# Fitting a nanobody to the helices of a RelE/ParE family toxin

How does a binder hold a surface that is partly oily and partly charged? The helical site considered here mixes leucines, isoleucine and small alanines with glutamates, arginines and glutamine. Covering nonpolar groups is generally favorable, but covering polar ones costs them their water, and the binder must offer something in return.

The target is a type II toxin-antitoxin system RelE/ParE family toxin from Sphingomonadaceae, possibly a single domain of it: MKLEFAAEAEADLEAIAAFIARDSLQQALRFIAELREACESLTTFPRRFPVAHQDKRGEVRKALYGNYLIFFKIEEETIYVIHILHGATDYEVRFPAP

The binder is a nanobody, which starts from this sequence: QVQLVETGGGLVQAGGSLRLSCAASGNIYRIYVMGWFRQAPGKQRELVAAISSSGSTNYADSVKGRFTISRDNTKGSVYLQMNSLKPEDTAVYYCAAIILDREGRLEEYWGRGTQVTVSS

This is the structural model for those sequences.
Amino acid sequence: MKLEFAAEAEADLEAIAAFIARDSLQQALRFIAELREACESLTTFPRRFPVAHQDKRGEVRKALYGNYLIFFKIEEETIYVIHILHGATDYEVRFPAP
Amino acid sequence: QVQLVETGGGLVQAGGSLRLSCAASGNIYRIYVMGWFRQAPGKQRELVAAISSSGSTNYADSVKGRFTISRDNTKGSVYLQMNSLKPEDTAVYYCAAIILDREGRLEEYWGRGTQVTVSS
């Protein structure tokens, strides 16, 4: 399976990196690498992860990494990461109504 | 290869202004974060300001209201406008970034630094 990142997910990664870089650029680099590795692991048995939301284009699933949630869709041979958000975020307002 | 080059440092009197520039060049696929750090003699390197690709900014408390980070998408450059400079702003200022290159390597990059000296 392929792994792809939506523009919103890339922006989420950049915001996370910028926040962590306030304390340490090395910590930001390490955490971004860990998040990308966690996203790569989604290609193995991706339907084991629970459905978090249903939009007009299908099911959005979530996977936990640390204090962050990785939101993704499965389309044929591709995993689309659509958001990466802190678990305390009110993420329901980020998805369109079904 | 990726390189970061700073310009715009110098000597200025207290209350004055300087504008620092940083240009990233080379085999760049995506810049995750870009920003400015500084190191004064005898102190640890500290964040001054950072900006994401979406334009979100973060500032050290000591520079809020005086410094403004910005980017120029057409030039791939990041700028730091430093106003109301104080002697305690004296430091070497470094541009830094987290960059994914076109060969898939995710690395941190640092410029060589530019000296900013604020005289009283």

Residues are numbered sequentially along each chain, not by an antibody scheme. All structures and outcomes here come from computational prediction, not measurement. Each trial edits the baseline, the best design so far. At first this is the starting nanobody, which the modelling cannot place reliably on the toxin.

## 1. E108Q

What happens when a glutamate in the binder's CDR3 loop loses its charge? With E108Q, the design ranks far better. A defined complex appears, in which Q108 lies against the target's L25 and L29 and hydrogen bonds to its Q26. A plausible reading is that a neutral side chain is easier to settle beside leucines than a carboxylate, though there is no reliable earlier pose for comparison. E108Q enters the baseline.

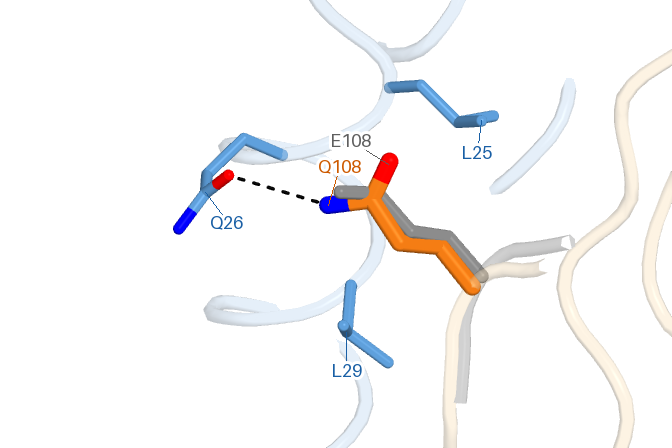
E108Q is shown beside the target's L25, Q26 and L29, with the old side chain gray, the new one orange and target residues blue. Here and below, any dashes link polar atoms that lie close in one sampled model; only those that persist from model to model count as bonds in the text.

## 2. Y32F

Does the binder's tyrosine in CDR1 need its hydroxyl? Y32F is predicted to be deleterious. Y32 hydrogen bonds to the target's E10 and R36 while resting against E14 and I32. Phenylalanine keeps the latter contacts and adds the target's L13, but cannot make the hydrogen bonds. The extra nonpolar contact apparently fails to repay that loss, and tyrosine stays.

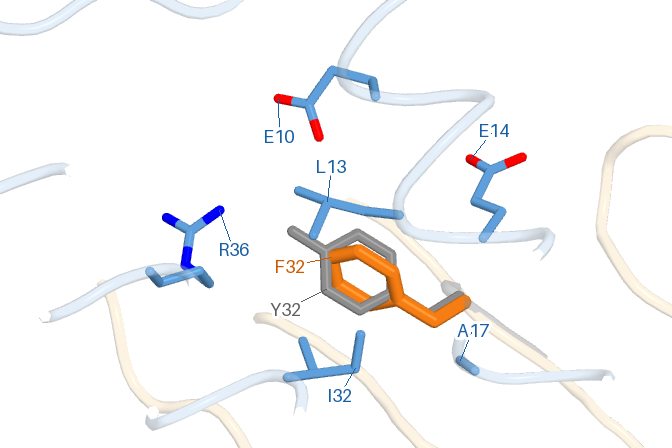
Y32F is shown with the target's E10, L13, E14, A17, I32 and R36.

## 3. I98V

Can the binder's CDR3 isoleucine spare a carbon? I98V ranks about the same as the baseline. I98 touches the target's L25, A28 and L29, and the shorter valine reaches the leucines but not A28. In this design, covering the leucines seems sufficient. With nothing gained, the baseline keeps I98.

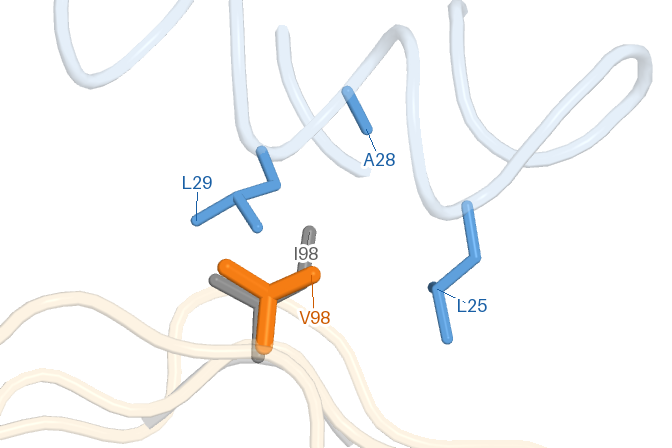
I98V is shown with the target's L25, A28 and L29.

## 4. A97H

What does a larger side chain do one position earlier in CDR3? A97H is predicted to be neutral. Neither alanine nor histidine makes a persistent contact with the target. Elsewhere, the binder's V33 picks up contacts with the target's A21 and L25, but the design gains nothing overall, and the edit is set aside.

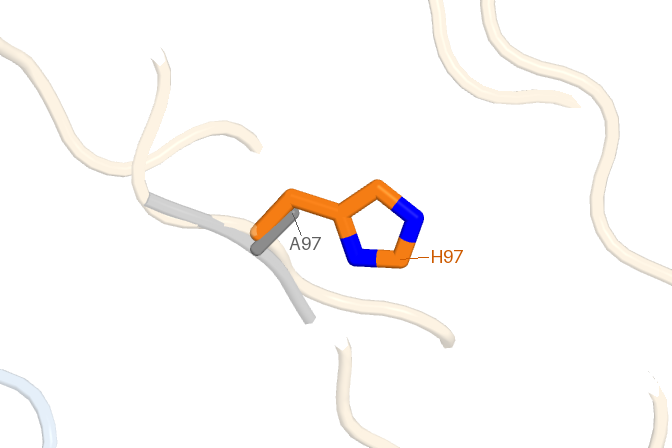
A97H is shown alone, as no target residue is close enough to be drawn.

## 5. S52T

Does an added methyl group matter in CDR2? Predicted binding is stronger with S52T. Both serine and threonine sit against the target's E14, and the new contact is next door, where the backbone of the binder's S53 now hydrogen bonds to E14. The branched threonine may steady the loop in a shape that presents this backbone to the glutamate. T52 is carried forward.

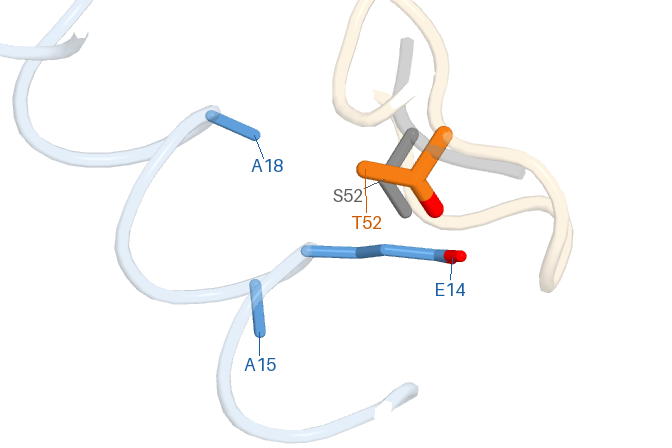
S52T is shown with the target's E14, A15 and A18.

## 6. T52H

How does a ring fare at the same position? T52H ranks far worse. Histidine gives up threonine's contact with the target's E14 and leans on A18 instead, while the binder's N58 loses its hydrogen bond to the backbone of A18. The ring is probably too bulky for the space between CDR2 and the helix. The baseline retains threonine.

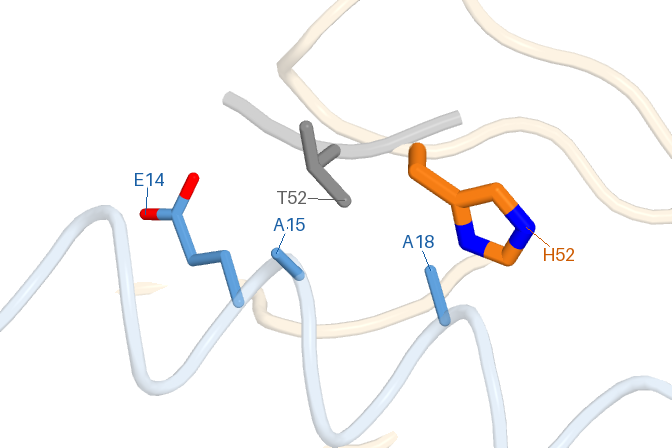
T52H is shown with the target's E14, A15 and A18.

## 7. V33F

What if a CDR1 valine becomes aromatic? Predicted affinity increases with V33F. Valine touches the target's A17 and A18, and phenylalanine extends this coverage to A21 and L25. Alanines leave a low, nonpolar stretch on a helix, which likely suits a broad ring.

Other contacts shift too. The binder's Y32 now rests against the target's E10 instead of E14, and the binder's N58 loses both its hydrogen bond to the A18 backbone and its contact with R22. Despite these losses, F33 joins the baseline.

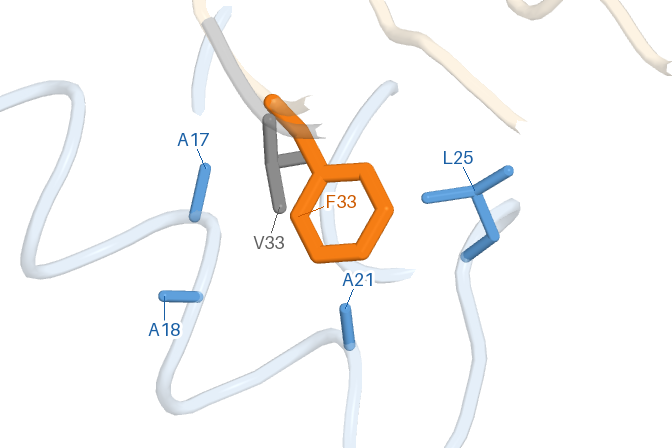
V33F is shown with the target's A17, A18, A21 and L25.

## 8. S53K

What does a positive charge in CDR2 do near a target glutamate? S53K leaves predicted binding essentially unchanged. Serine hydrogen bonds to the target's E14 through both backbone and side chain. Lysine keeps only the backbone bond and forms no salt bridge. The serine hydroxyl therefore looks dispensable, and placing an opposite charge nearby does not guarantee an ion pair. S53 remains.

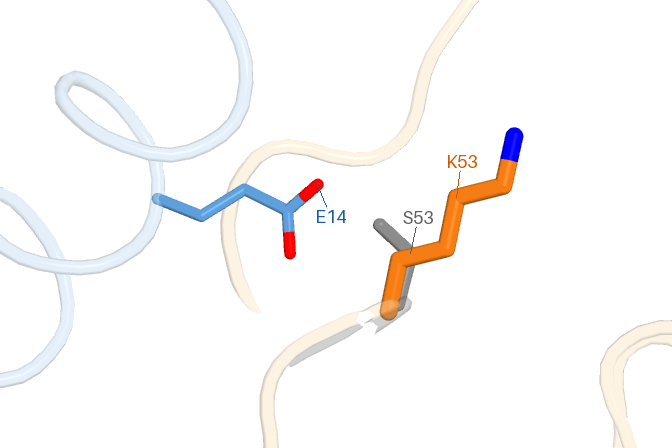
S53K is shown with the target's E14.

## 9. Y32N

Can a small amide stand in for the CDR1 tyrosine? Y32N ranks worse. In the current baseline, Y32 hydrogen bonds to the target's E10 and R36 and lies against E10, L13, I32 and R36. Asparagine keeps the bond to R36 and the contact with I32, but seems too short to span the rest.

The binder's T52 gains contact with the target's A15 and its I98 with the target's I32, while F33 loses the target's A17. The edit is dropped.

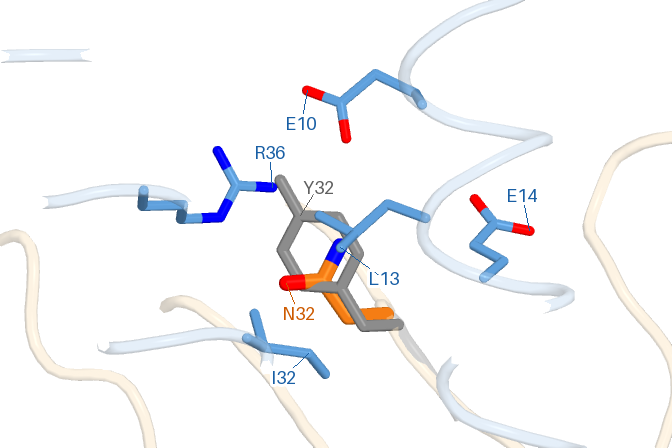
Y32N is shown with the target's E10, L13, E14, I32 and R36.

## 10. A97S

What comes of adding a hydroxyl to the CDR3 alanine? Predicted affinity decreases with A97S. Both residues only graze the target's L25. The binder's F33 loses the target's A17, while N58 recovers its hydrogen bond to the A18 backbone and its contact with R22. These mixed changes do not clearly explain the result, especially as histidine was tolerated here in an earlier baseline. Alanine is kept.

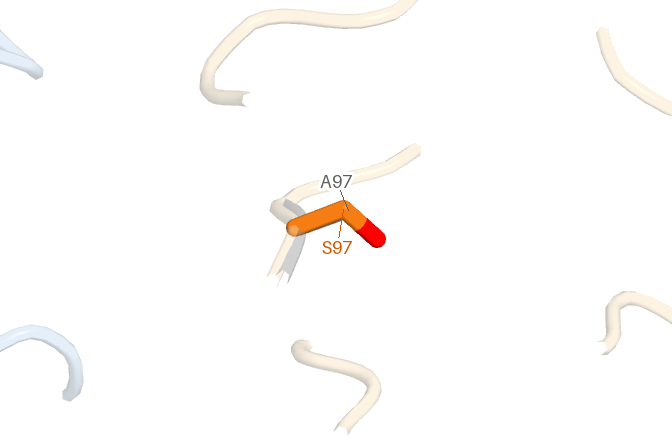
A97S is shown alone, with no target residue near enough to appear.

## 11. Y32M

How does a flexible, nonpolar chain compare with the binder's Y32? Predicted binding is much weaker with Y32M. Methionine touches the target's L13, E14 and I32, but the hydrogen bonds to E10 and R36 are gone. The binder's F33 gains the target's A28 and N58 regains its links to A18 and R22, without rescuing the design. Methionine may fall further than phenylalanine because it lacks the rigid ring as well as the hydroxyl, though their baselines differ. Y32 stays.

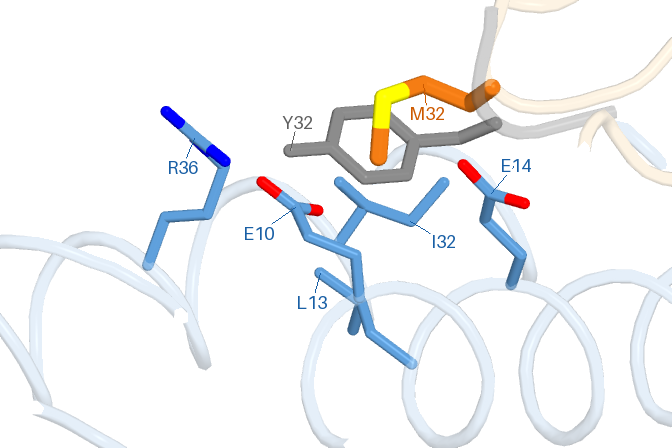
Y32M is shown with the target's E10, L13, E14, I32 and R36.

## 12. Q108S

How much does the CDR3 glutamine's own side chain contribute? Q108S is predicted to be neutral. Serine still touches the target's L25, but loses the contact with L29 and the hydrogen bond to Q26. This suggests that the large gain in trial 1 owes more to removing glutamate than to glutamine's particular contacts. The baseline continues with Q108.

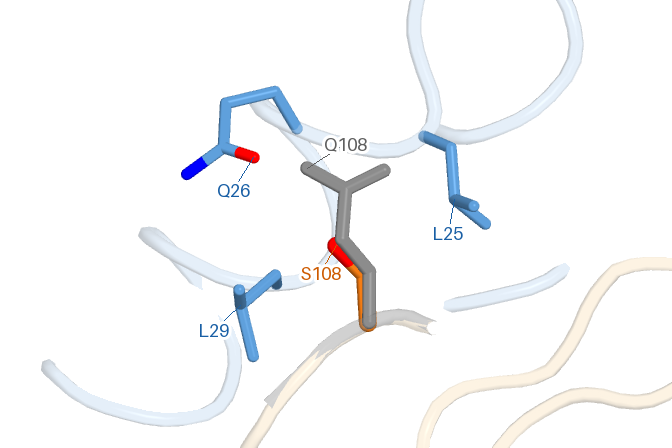
Q108S is shown with the target's L25, Q26 and L29.

## 13. Y32K

What if the binder offers a positive charge at position 32? Y32K is predicted to be deleterious. Lysine forms a salt bridge with the target's E10 and touches I32, but it also brings its charge close to the target's R36 and loses L13. The binder's I98 gains the target's I32, and F33 loses A17. A hydroxyl can both donate to glutamate and accept from arginine, whereas lysine probably attracts one at the price of repelling the other. Lysine is not adopted.

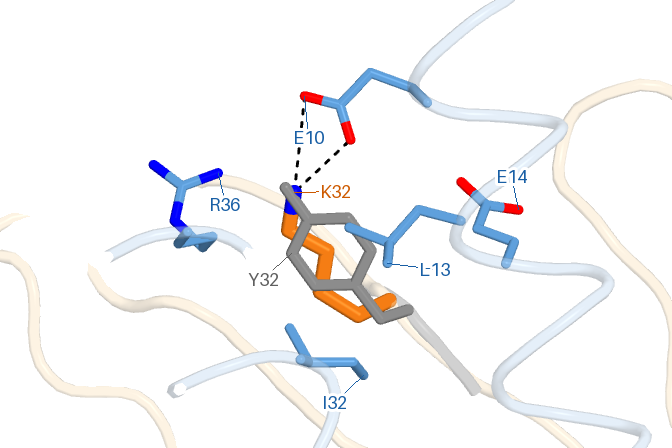
Y32K is shown with the target's E10, L13, E14, I32 and R36.

## 14. T52P

How does CDR2 respond to a proline? T52P ranks level with the baseline. Proline maintains the contact with the target's E14 and adds A18, while the binder's framework residue R71 gains a salt bridge with E14. Threonine's hydroxyl thus seems unnecessary, and a compact residue that restricts the backbone may be what counts. The added contacts bring no net benefit, so T52 stays.

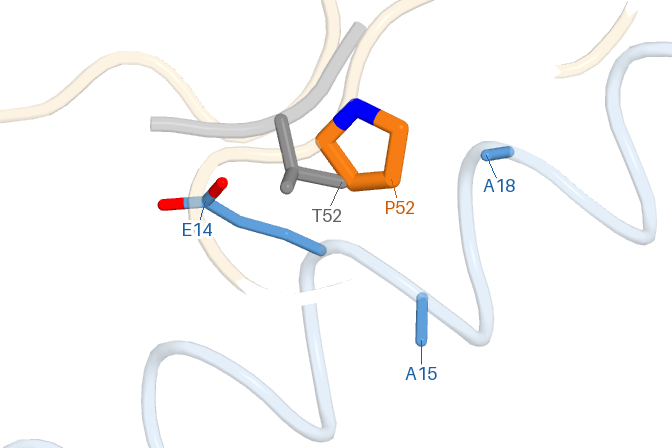
T52P is shown with the target's E14, A15 and A18.

## 15. R30H

Can histidine take the place of the CDR1 arginine? Predicted binding is weaker with R30H. R30 lies along the target's E10 and forms a salt bridge with it. Histidine still touches E10 and hydrogen bonds to both E10 and E14, but the salt bridge is lost. Because histidine is mostly uncharged at neutral pH, the likely lesson is that this acidic spot favors a full positive charge. Arginine is retained.

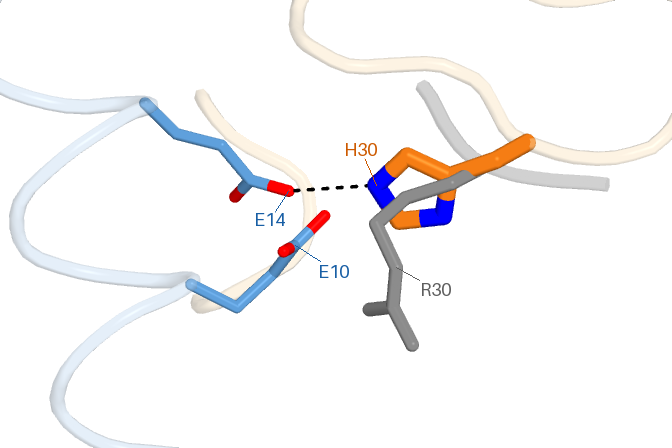
R30H is shown with the target's E10 and E14.

## 16. Y32S

Is a hydroxyl without the ring enough at binder position 32? The Y32S design ranks worse. Serine touches only the target's I32 and bonds to neither E10 nor R36. The binder's R30 now comes close to the like-charged R36 of the target, I98 gains the target's I32, and F33 loses A17. Tyrosine's ring appears to be needed both to cover the surface and to carry the hydroxyl to its partners. The baseline is unchanged.

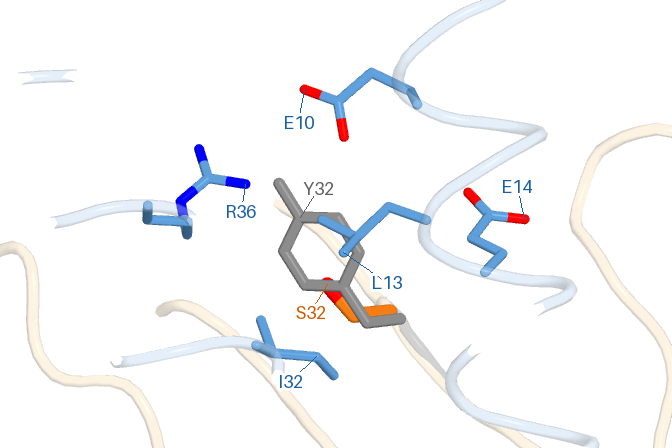
Y32S is shown with the target's E10, L13, E14, I32 and R36.

## 17. I98V

What does the edit from trial 3 do now that the binder carries T52 and F33? This time I98V ranks far worse. Valine again keeps the target's L25 and L29 and loses A28, although it now also touches the target's I32. These contacts alone do not explain so large a difference. The intervening edits may have seated the binder so that isoleucine's reach matters more, but neither can be singled out. I98 stays.

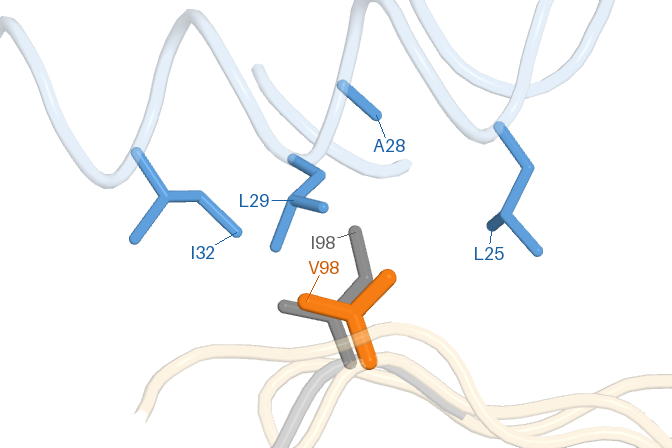
I98V is shown with the target's L25, A28, L29 and I32.

## The resulting design and what the target wants

The best design combines V33F, S52T and E108Q. It ranks far better than the start, and its interface is predicted with confidence.

Its sequence is: QVQLVETGGGLVQAGGSLRLSCAASGNIYRIYFMGWFRQAPGKQRELVAAITSSGSTNYADSVKGRFTISRDNTKGSVYLQMNSLKPEDTAVYYCAAIILDREGRLEQYWGRGTQVTVSS

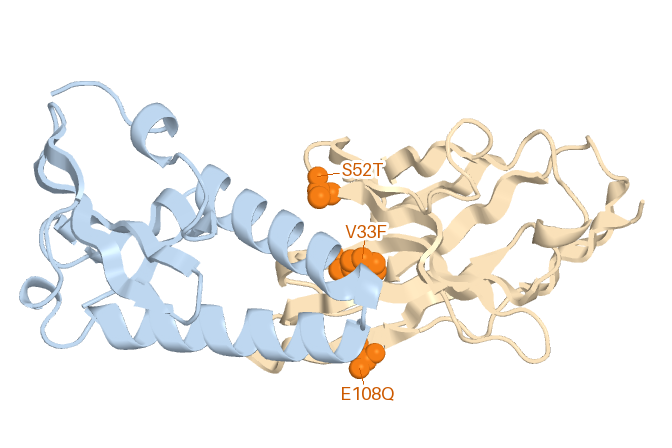
The whole final complex is shown with the target pale blue, the binder pale orange and the side chains that differ from the start as orange spheres.

At the charged end of the site, the predictions favor a positive residue at binder position 30, paired with the target's E10, and tyrosine at position 32. Tyrosine links the target's E10 and R36 while covering L13 and I32, and every replacement tried ranks lower. Beside the target's E14, they favor a compact threonine or proline at binder position 52, while position 53 bonds through its backbone and accepts serine or lysine.

Along the nonpolar stretch, they favor phenylalanine at binder position 33, over the target's A17, A18, A21 and L25, and isoleucine at 98, against L25, A28 and L29. Binder position 108 does best uncharged, as glutamine or serine. The binder's L106 also covers the target's L29, I32 and A33, its framework residues F37 and W110 meet L25, and its L47 meets R22, though none of these is tested by an edit.

The predictions argue against glutamate at binder position 108, a bulky histidine at 52, serine at 97, and losing the charge at 30 or either the ring or the hydroxyl at 32. They also argue against shortening I98 in the final design, even though the same edit is neutral in an earlier one.